# Mutating a nanobody against a bacterial four-helix bundle

The target was a four-helix bundle protein from the Terrabacteria group, possibly one domain of a longer chain.

Target sequence: MNEDQLKERTKQLAIKSIQVVQDLPSDSTVQVLGRQLVRSATSVGANYRAACRARSGPEMLAKLGLVVEEADESQYWLELLAEVLNDRSDDFAPLHREFNEIVAICVASRKSLHRRLSETRGERE

Starting nanobody (VHH): QVQLVESGGGLVQAGGSLRLSCAASGSISGMNIMGWYRQAPGKQRELVAAIFGGDVTAYADSVKGRFTISRDNAKNTVYLQMNSLKPGDTAVYYCNLDQVTPEGVTEYWGQGTQVTVSS

Predicted complex (target, then binder):
Amino acid sequence: MNEDQLKERTKQLAIKSIQVVQDLPSDSTVQVLGRQLVRSATSVGANYRAACRARSGPEMLAKLGLVVEEADESQYWLELLAEVLNDRSDDFAPLHREFNEIVAICVASRKSLHRRLSETRGERE
Amino acid sequence: QVQLVESGGGLVQAGGSLRLSCAASGSISGMNIMGWYRQAPGKQRELVAAIFGGDVTAYADSVKGRFTISRDNAKNTVYLQMNSLKPGDTAVYYCNLDQVTPEGVTEYWGQGTQVTVSS
Repeated sequence: MNEDQLKERTKQLAIKSIQVVQDLPSDSTVQVLGRQLVRSATSVGANYRAACRARSGPEMLAKLGLVVEEADESQYWLELLAEVLNDRSDDFAPLHREFNEIVAICVASRKSLHRRLSETRGERE
Repeated sequence: QVQLVESGGGLVQAGGSLRLSCAASGSISGMNIMGWYRQAPGKQRELVAAIFGGDVTAYADSVKGRFTISRDNAKNTVYLQMNSLKPGDTAVYYCNLDQVTPEGVTEYWGQGTQVTVSS
């Protein structure tokens, strides 16, 4: 029942991602990856906030699904950045771990929510 | 460890009302999803109502319009207001909590509270 903690956690993750991107080299390929990361990382927090304001169970499932997708995508951009800038992998690894935890939490949340919704109708999924 | 304590059950005449409470205590962490289940003698346990983040709720068809689930986040407490009770509502009512963490989901259950609706 303490969803405010995860709202704050995803907000701080977005801020840290922005800060890492601000320190990236000016190389055009690296800058493209940085822009992709900022978009997906900020979308994680935005979609989690939307999930907390859902008006129905199906809407909440959908918004949590978007959180998982954007967090997984953020991990992908960090993996590419770590390959291209392998001398800076220490900058990317903490963010990658945090996105992985967000994925795990939201996947488990969606499973529990989905089960409860199915049980109210006698459905199995 | 999380502990769930139900209260508010009892004997009531058909058409009456009861309010169940479930207080959660202990090592509460992560996101939590709570609900009420019930089990009549010789029947399988069934979900009655659930409450999620953002106060999104879901109800079994058999209780929709008569029962209302709500929560008080400051007290880690969930309520079930049961109105227009029928003899078919007679069951042991269980509180359930799913604690969601990166490691997965841990289910907690209360000991149950008896609700008996007489005709």

The site spanned the target's N-terminus, the helices and loop from Y48 to L64, and the C-terminal helix from E101 to T120. Numbering is sequential along each chain and follows no antibody scheme. All structures and binding effects were predicted by a model, with none tested in the laboratory. Each candidate was built on and compared with the incumbent, the best design up to that point.

## M31→I/V56→F

With M31→I/V56→F, predicted binding appeared unaffected, and the starting design stayed the incumbent. In CDR1, M31 had packed against target L6, Y48 and I105, whereas isoleucine lay against E3 and L6 and made a backbone hydrogen bond with M1. In CDR2, F56 exchanged valine's contact with target A54 for R55, S56, G57 and L117. Binder G54 lost its backbone hydrogen bond to target E3, so gains and losses may have cancelled.

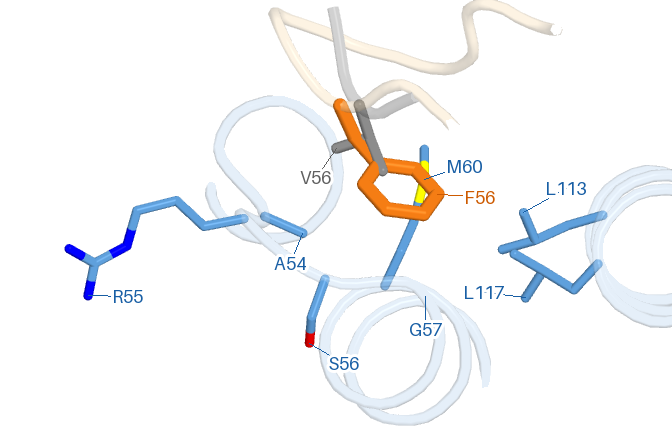
V56→F beside target A54 to G57 and L117, with the old side chain gray, the new one orange and target residues blue. These views use one predicted model apiece and draw its polar contacts as dashes; the text follows the consensus of the predictions, so the two can differ.

## G54→H/E107→Q

The G54→H/E107→Q variant matched the incumbent in predicted affinity and was not kept. Histidine in CDR2 hydrogen-bonded to target E3, as the glycine backbone had. Position 107 in CDR3 only grazed target R115, with or without its charge.

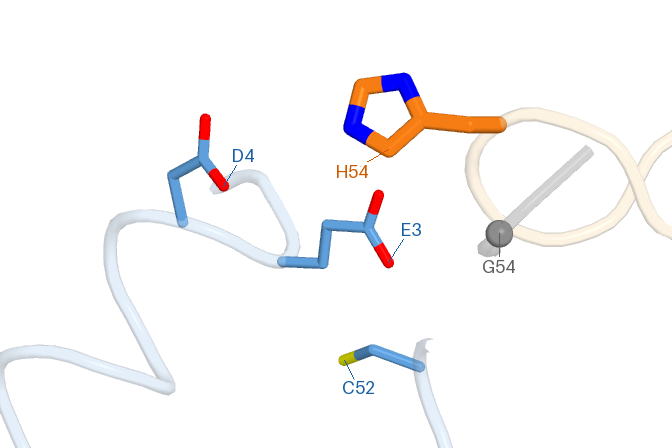
G54→H with target E3, D4 and C52.

## M34→Q/G35→Y

Versus the incumbent, M34→Q/G35→Y was predicted to be a far weaker binder, and it could not be placed reliably on the target. In CDR1, M34 had made no consistent contact and G35 had only brushed target R116. Glutamine may have disturbed the nanobody core, where this methionine usually points, or tyrosine may have been too bulky. The two effects could not be separated.

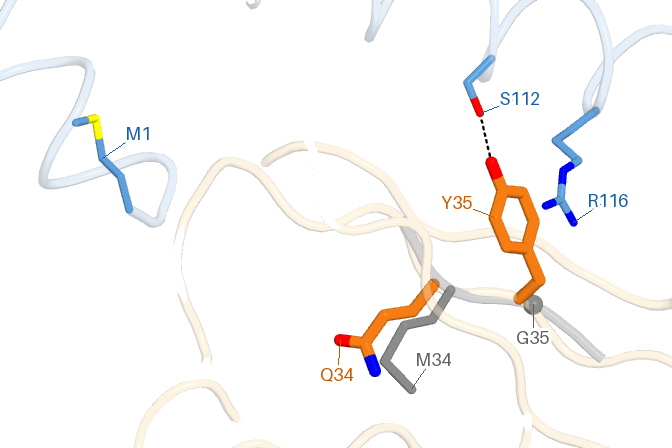
M34→Q/G35→Y with target M1, S112 and R116.

## I33→L/D98→G

In the presence of I33→L/D98→G, modelled binding appeared unchanged, and the incumbent stood. Leucine in CDR1 kept isoleucine's packing on target R116 and added S112. Glycine in CDR3 gave up aspartate's hydrogen bond to target S112 and salt bridges with R115 and R116, while binder M31 left target L6. Those polar bonds may have been worth little after the cost of shedding water, or leucine may have compensated.

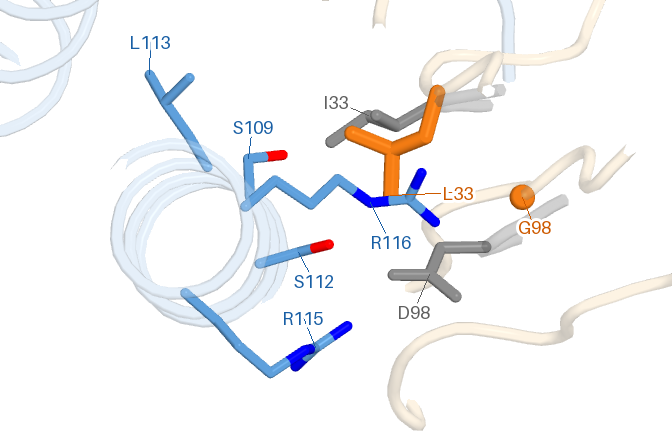
I33→L/D98→G with target S112, R115 and R116.

## A58→K

Variant A58→K had lower predicted affinity than the incumbent and was dropped. The CDR2 alanine had sat just within reach of target L117 and T120. Lysine packed on L117 and hydrogen-bonded to the target backbone at L117 and E119. Binder I33, G54 and V56 also gained contacts, but framework L47 lost its packing on target R116 and E119. The long side chain may have shifted the framework away from the helix.

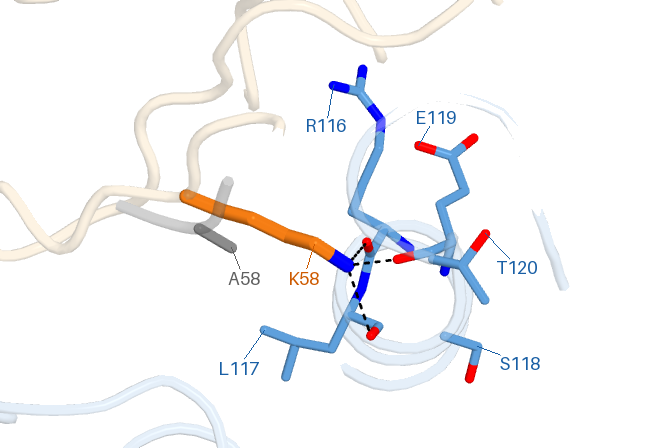
A58→K beside target R116 to T120.

## G53→M

Against the incumbent, G53→M was the stronger binder in the prediction, and it became the new incumbent. The CDR2 glycine had only skimmed target E3, C52 and M60. Methionine packed against these and Y48, suggesting that its flexible, nonpolar side chain filled a largely hydrophobic space that glycine had left empty.

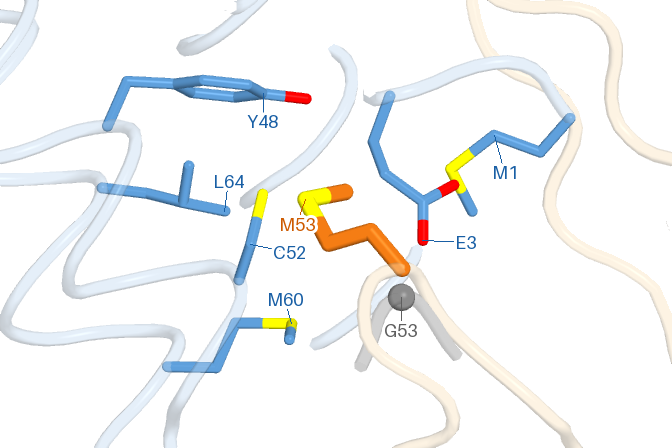
G53→M among target E3, Y48, C52 and M60.

## P102→S

With P102→S, computed binding appeared unaffected, and the mutation was set aside. The CDR3 proline had rested on target E101 and I105, while serine only grazed these and A104. That packing apparently contributed little.

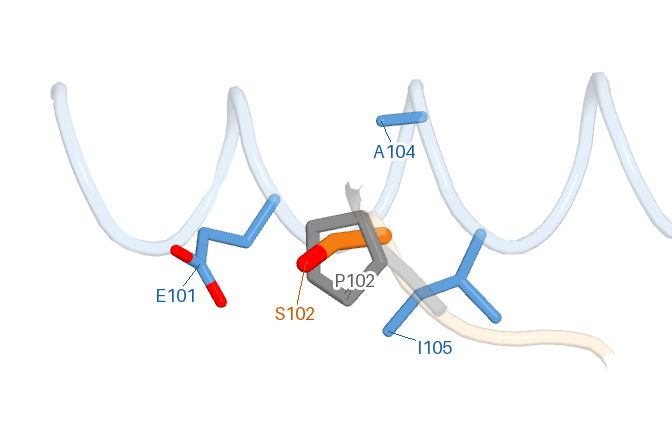
P102→S with target E101, A104 and I105.

## P102→V

Variant P102→V matched the incumbent in predicted affinity and did not replace it. Valine reproduced proline's packing on target E101 and I105, again suggesting that the loop did not need the rigid ring.

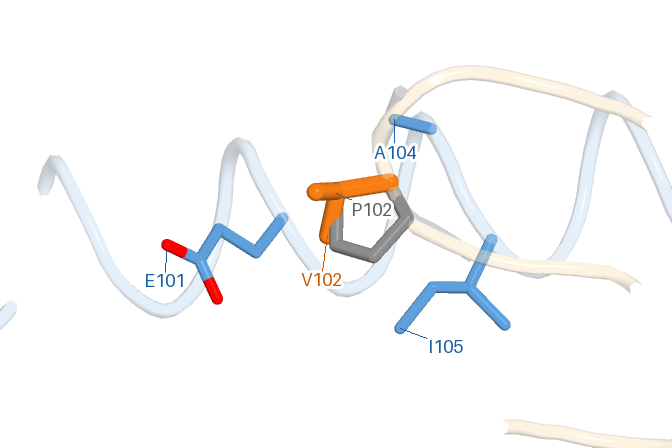
P102→V with target E101, A104 and I105.

## M31→Q/V100→K

Versus the incumbent, M31→Q/V100→K was expected to bind far more weakly, and no reliable complex emerged. Binder M31 had packed on target L6 and Y48, and V100 in CDR3 on target I105, A108 and S109. Polar or charged groups probably suited these mostly nonpolar surfaces poorly, although neither mutation was tried alone.

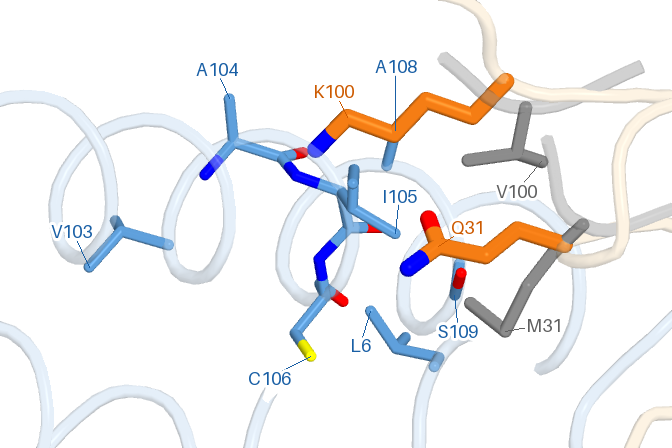
M31→Q/V100→K laid onto the earlier design's pose, with target L6, I105, A108 and S109.

## N32→V/Y59→A

In the presence of N32→V/Y59→A, predicted binding appeared unchanged, and neither mutation was kept. In CDR1, valine turned a glancing contact with target M1 into packing and a backbone hydrogen bond. Position 59 in CDR2 stayed at the margin of target T120. Elsewhere, binder M53 gained target L64 and binder V100 lost target S109.

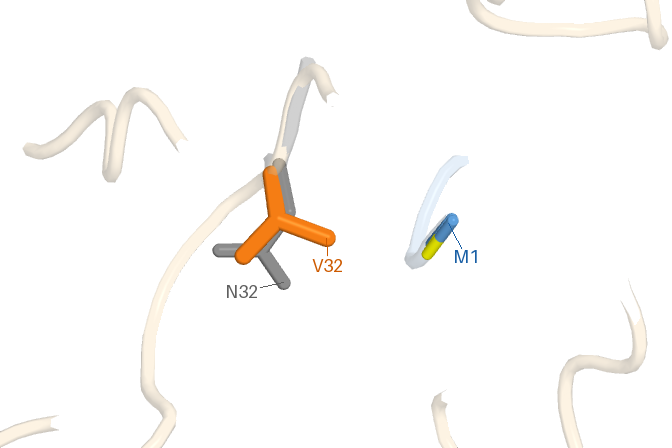
N32→V beside target M1.

## V56→A/V100→T

Variant V56→A/V100→T fell below the incumbent in predicted affinity and was dropped. Alanine gave up valine's packing on target S56 and M60. Threonine stayed against target A108 and S109 and hydrogen-bonded to the latter, but lost I105. Binder M31 and I33 picked up contacts along the same helix. Reduced nonpolar packing at either mutated position could explain the decline.

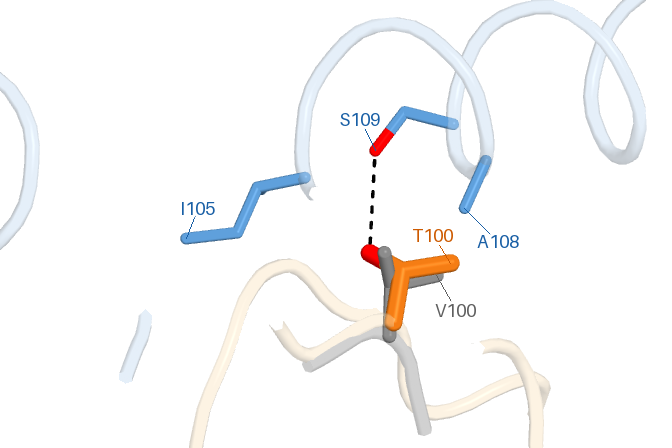
V100→T with target I105, A108 and S109.

## A58→R

Against the incumbent, A58→R was the weaker binder by prediction and was discarded. Arginine packed on target L117 and hydrogen-bonded to T120, both barely reached by alanine, while binder M31 lost target L6. Together with the lysine result, this suggested that a long, positive side chain fitted poorly beside this arginine-rich helix, even when it made new bonds.

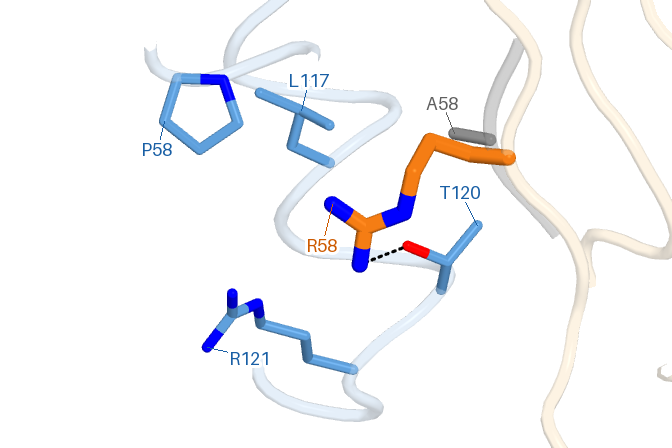
A58→R with target L117, T120 and R121.

## N32→F

With N32→F, modelled binding appeared unaffected, and the incumbent remained. Like valine, phenylalanine packed on target M1, which asparagine had only brushed. A chain terminus is often mobile, so covering it may offer little.

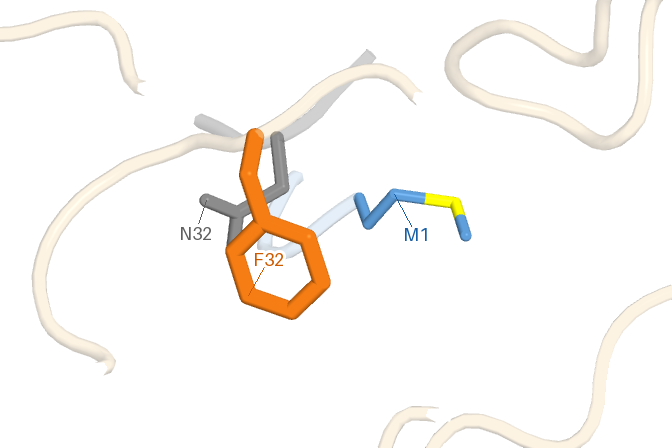
N32→F beside target M1.

## A50→V/E107→A

Variant A50→V/E107→A was level with the incumbent in predicted affinity and was not retained. Valine in CDR2 packed on target R116 as alanine had. Shortening binder E107 removed only a faint contact with target R115.

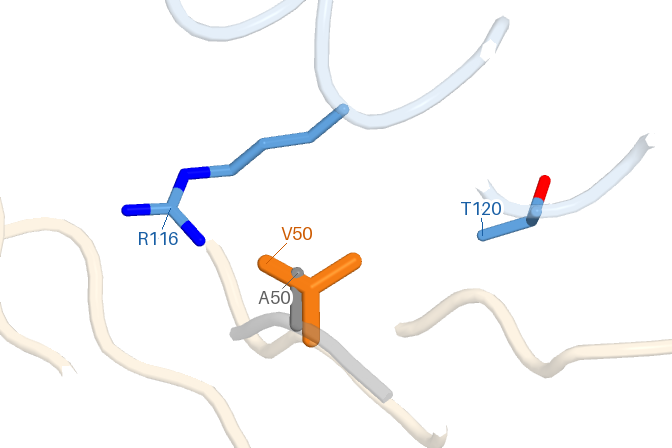
A50→V with target R116 and T120.

## I33→Y/Y59→R

Versus the incumbent, I33→Y/Y59→R was predicted to be the stronger binder, and both mutations were carried forward. Isoleucine had packed on target R116. Tyrosine packed on target S109 and S112, hydrogen-bonded to S109, and made a backbone hydrogen bond to R116. Position 59 still only grazed target T120. Binder M53 added target A51 and L64, and binder V56 added target R55. A ring with a polar tip plausibly suited the serine-lined helix, but the two mutations were not separated.

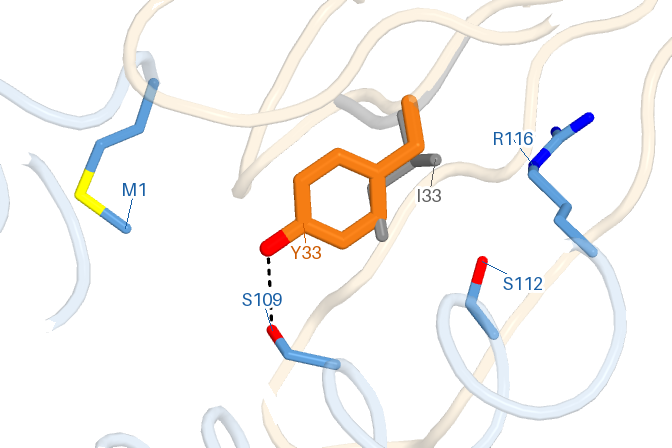
I33→Y with target S109, S112 and R116.

## V56→F/P102→S

In the presence of V56→F/P102→S, predicted binding appeared enhanced, making this the new incumbent. Phenylalanine kept valine's packing on target R55, S56 and M60 and extended it to G57. Serine held target E101 but let go of I105, and binder M31 gained target N2 and E3. Each mutation had appeared in an earlier, neutral candidate, so the benefit may have depended on their pairing or on the mutations adopted since.

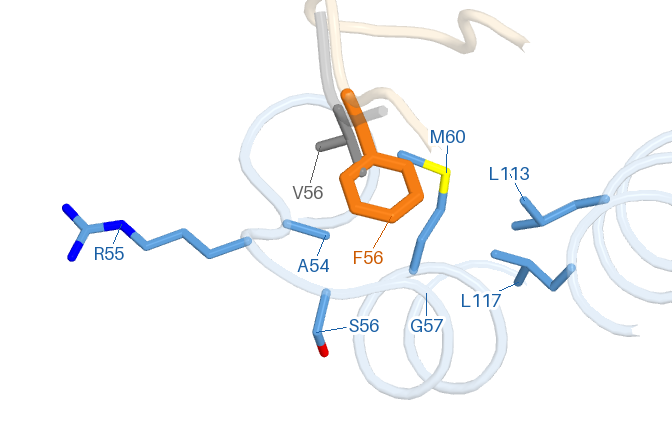
V56→F with target R55, S56, G57 and M60.

## Y33→R

Variant Y33→R had lower predicted affinity than the incumbent, so tyrosine stayed. Arginine lost tyrosine's contacts with target S109 and its backbone bond to R116. It formed a salt bridge with target E119 but packed against the like-charged R116. Binder I28, M31 and N32 gained hydrogen bonds, while M31 lost target E3 and L6, and binder L47 lost target R116. Repulsion and lost packing probably outweighed the new bonds.

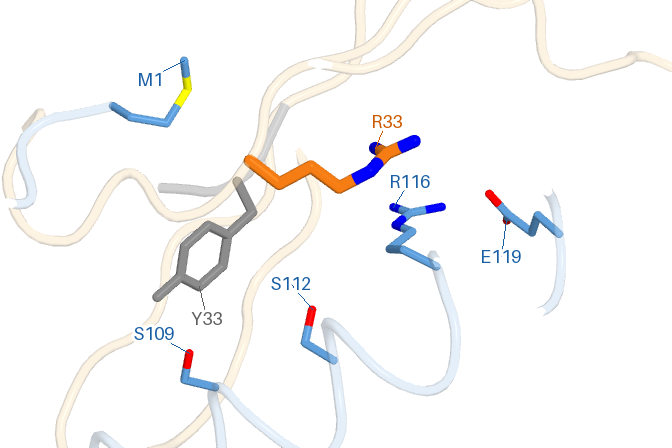
Y33→R with target S109, R116 and E119.

## S29→R

Against the incumbent, S29→R was predicted to be an equally good binder and was not adopted. The CDR1 serine had made no consistent contact, and arginine only brushed target M1, suggesting a peripheral position.

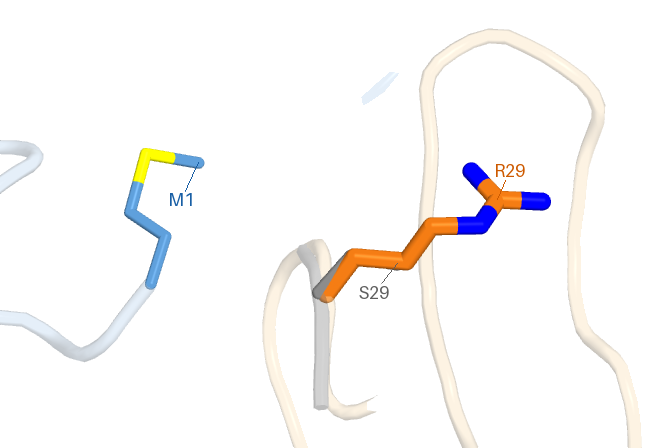
S29→R near target M1.

## The resulting design

The best design was I33→Y/G53→M/V56→F/Y59→R/P102→S. It was predicted to bind far better than the starting nanobody, with a confidently modelled interface.

Final sequence: QVQLVESGGGLVQAGGSLRLSCAASGSISGMNYMGWYRQAPGKQRELVAAIFMGDFTARADSVKGRFTISRDNAKNTVYLQMNSLKPGDTAVYYCNLDQVTSEGVTEYWGQGTQVTVSS

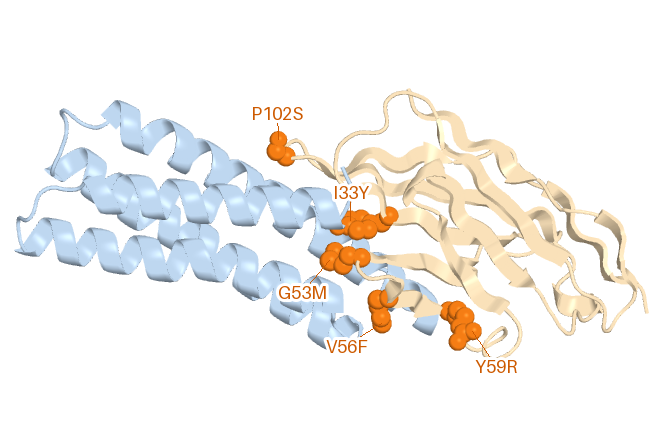
The whole final complex, with the target pale blue, the binder pale orange and side chains that differ from the start as orange spheres.

## What this target wants from a binder

The predictions favored nonpolar bulk in CDR2. Methionine at binder position 53, against target A51, C52, M60 and L64, was the only mutation to give a predicted gain on its own. Beside it, binder F52 covered target M60, L113 and R116, and F56 lay along the target's R55 to G57 loop.

On the C-terminal helix, the models favored tyrosine at binder position 33 facing target S109, and nonpolar V100 over target I105 and A108. Binder L47, A50, N96 and D98 surrounded target R116, and framework Y37 hydrogen-bonded to target E119, although D98 was replaceable alongside I33→L. Nonpolar M31 covered the target's N-terminal segment. Binder positions 29, 32, 54, 59, 102 and 107 appeared tolerant of the substitutions tried.

The predictions argued against arginine at binder position 33, lysine or arginine at 58, and the pairs M34→Q/G35→Y, M31→Q/V100→K and V56→A/V100→T. Overall, they favored filling nonpolar space while preserving existing packing over adding charged side chains for extra hydrogen bonds or salt bridges.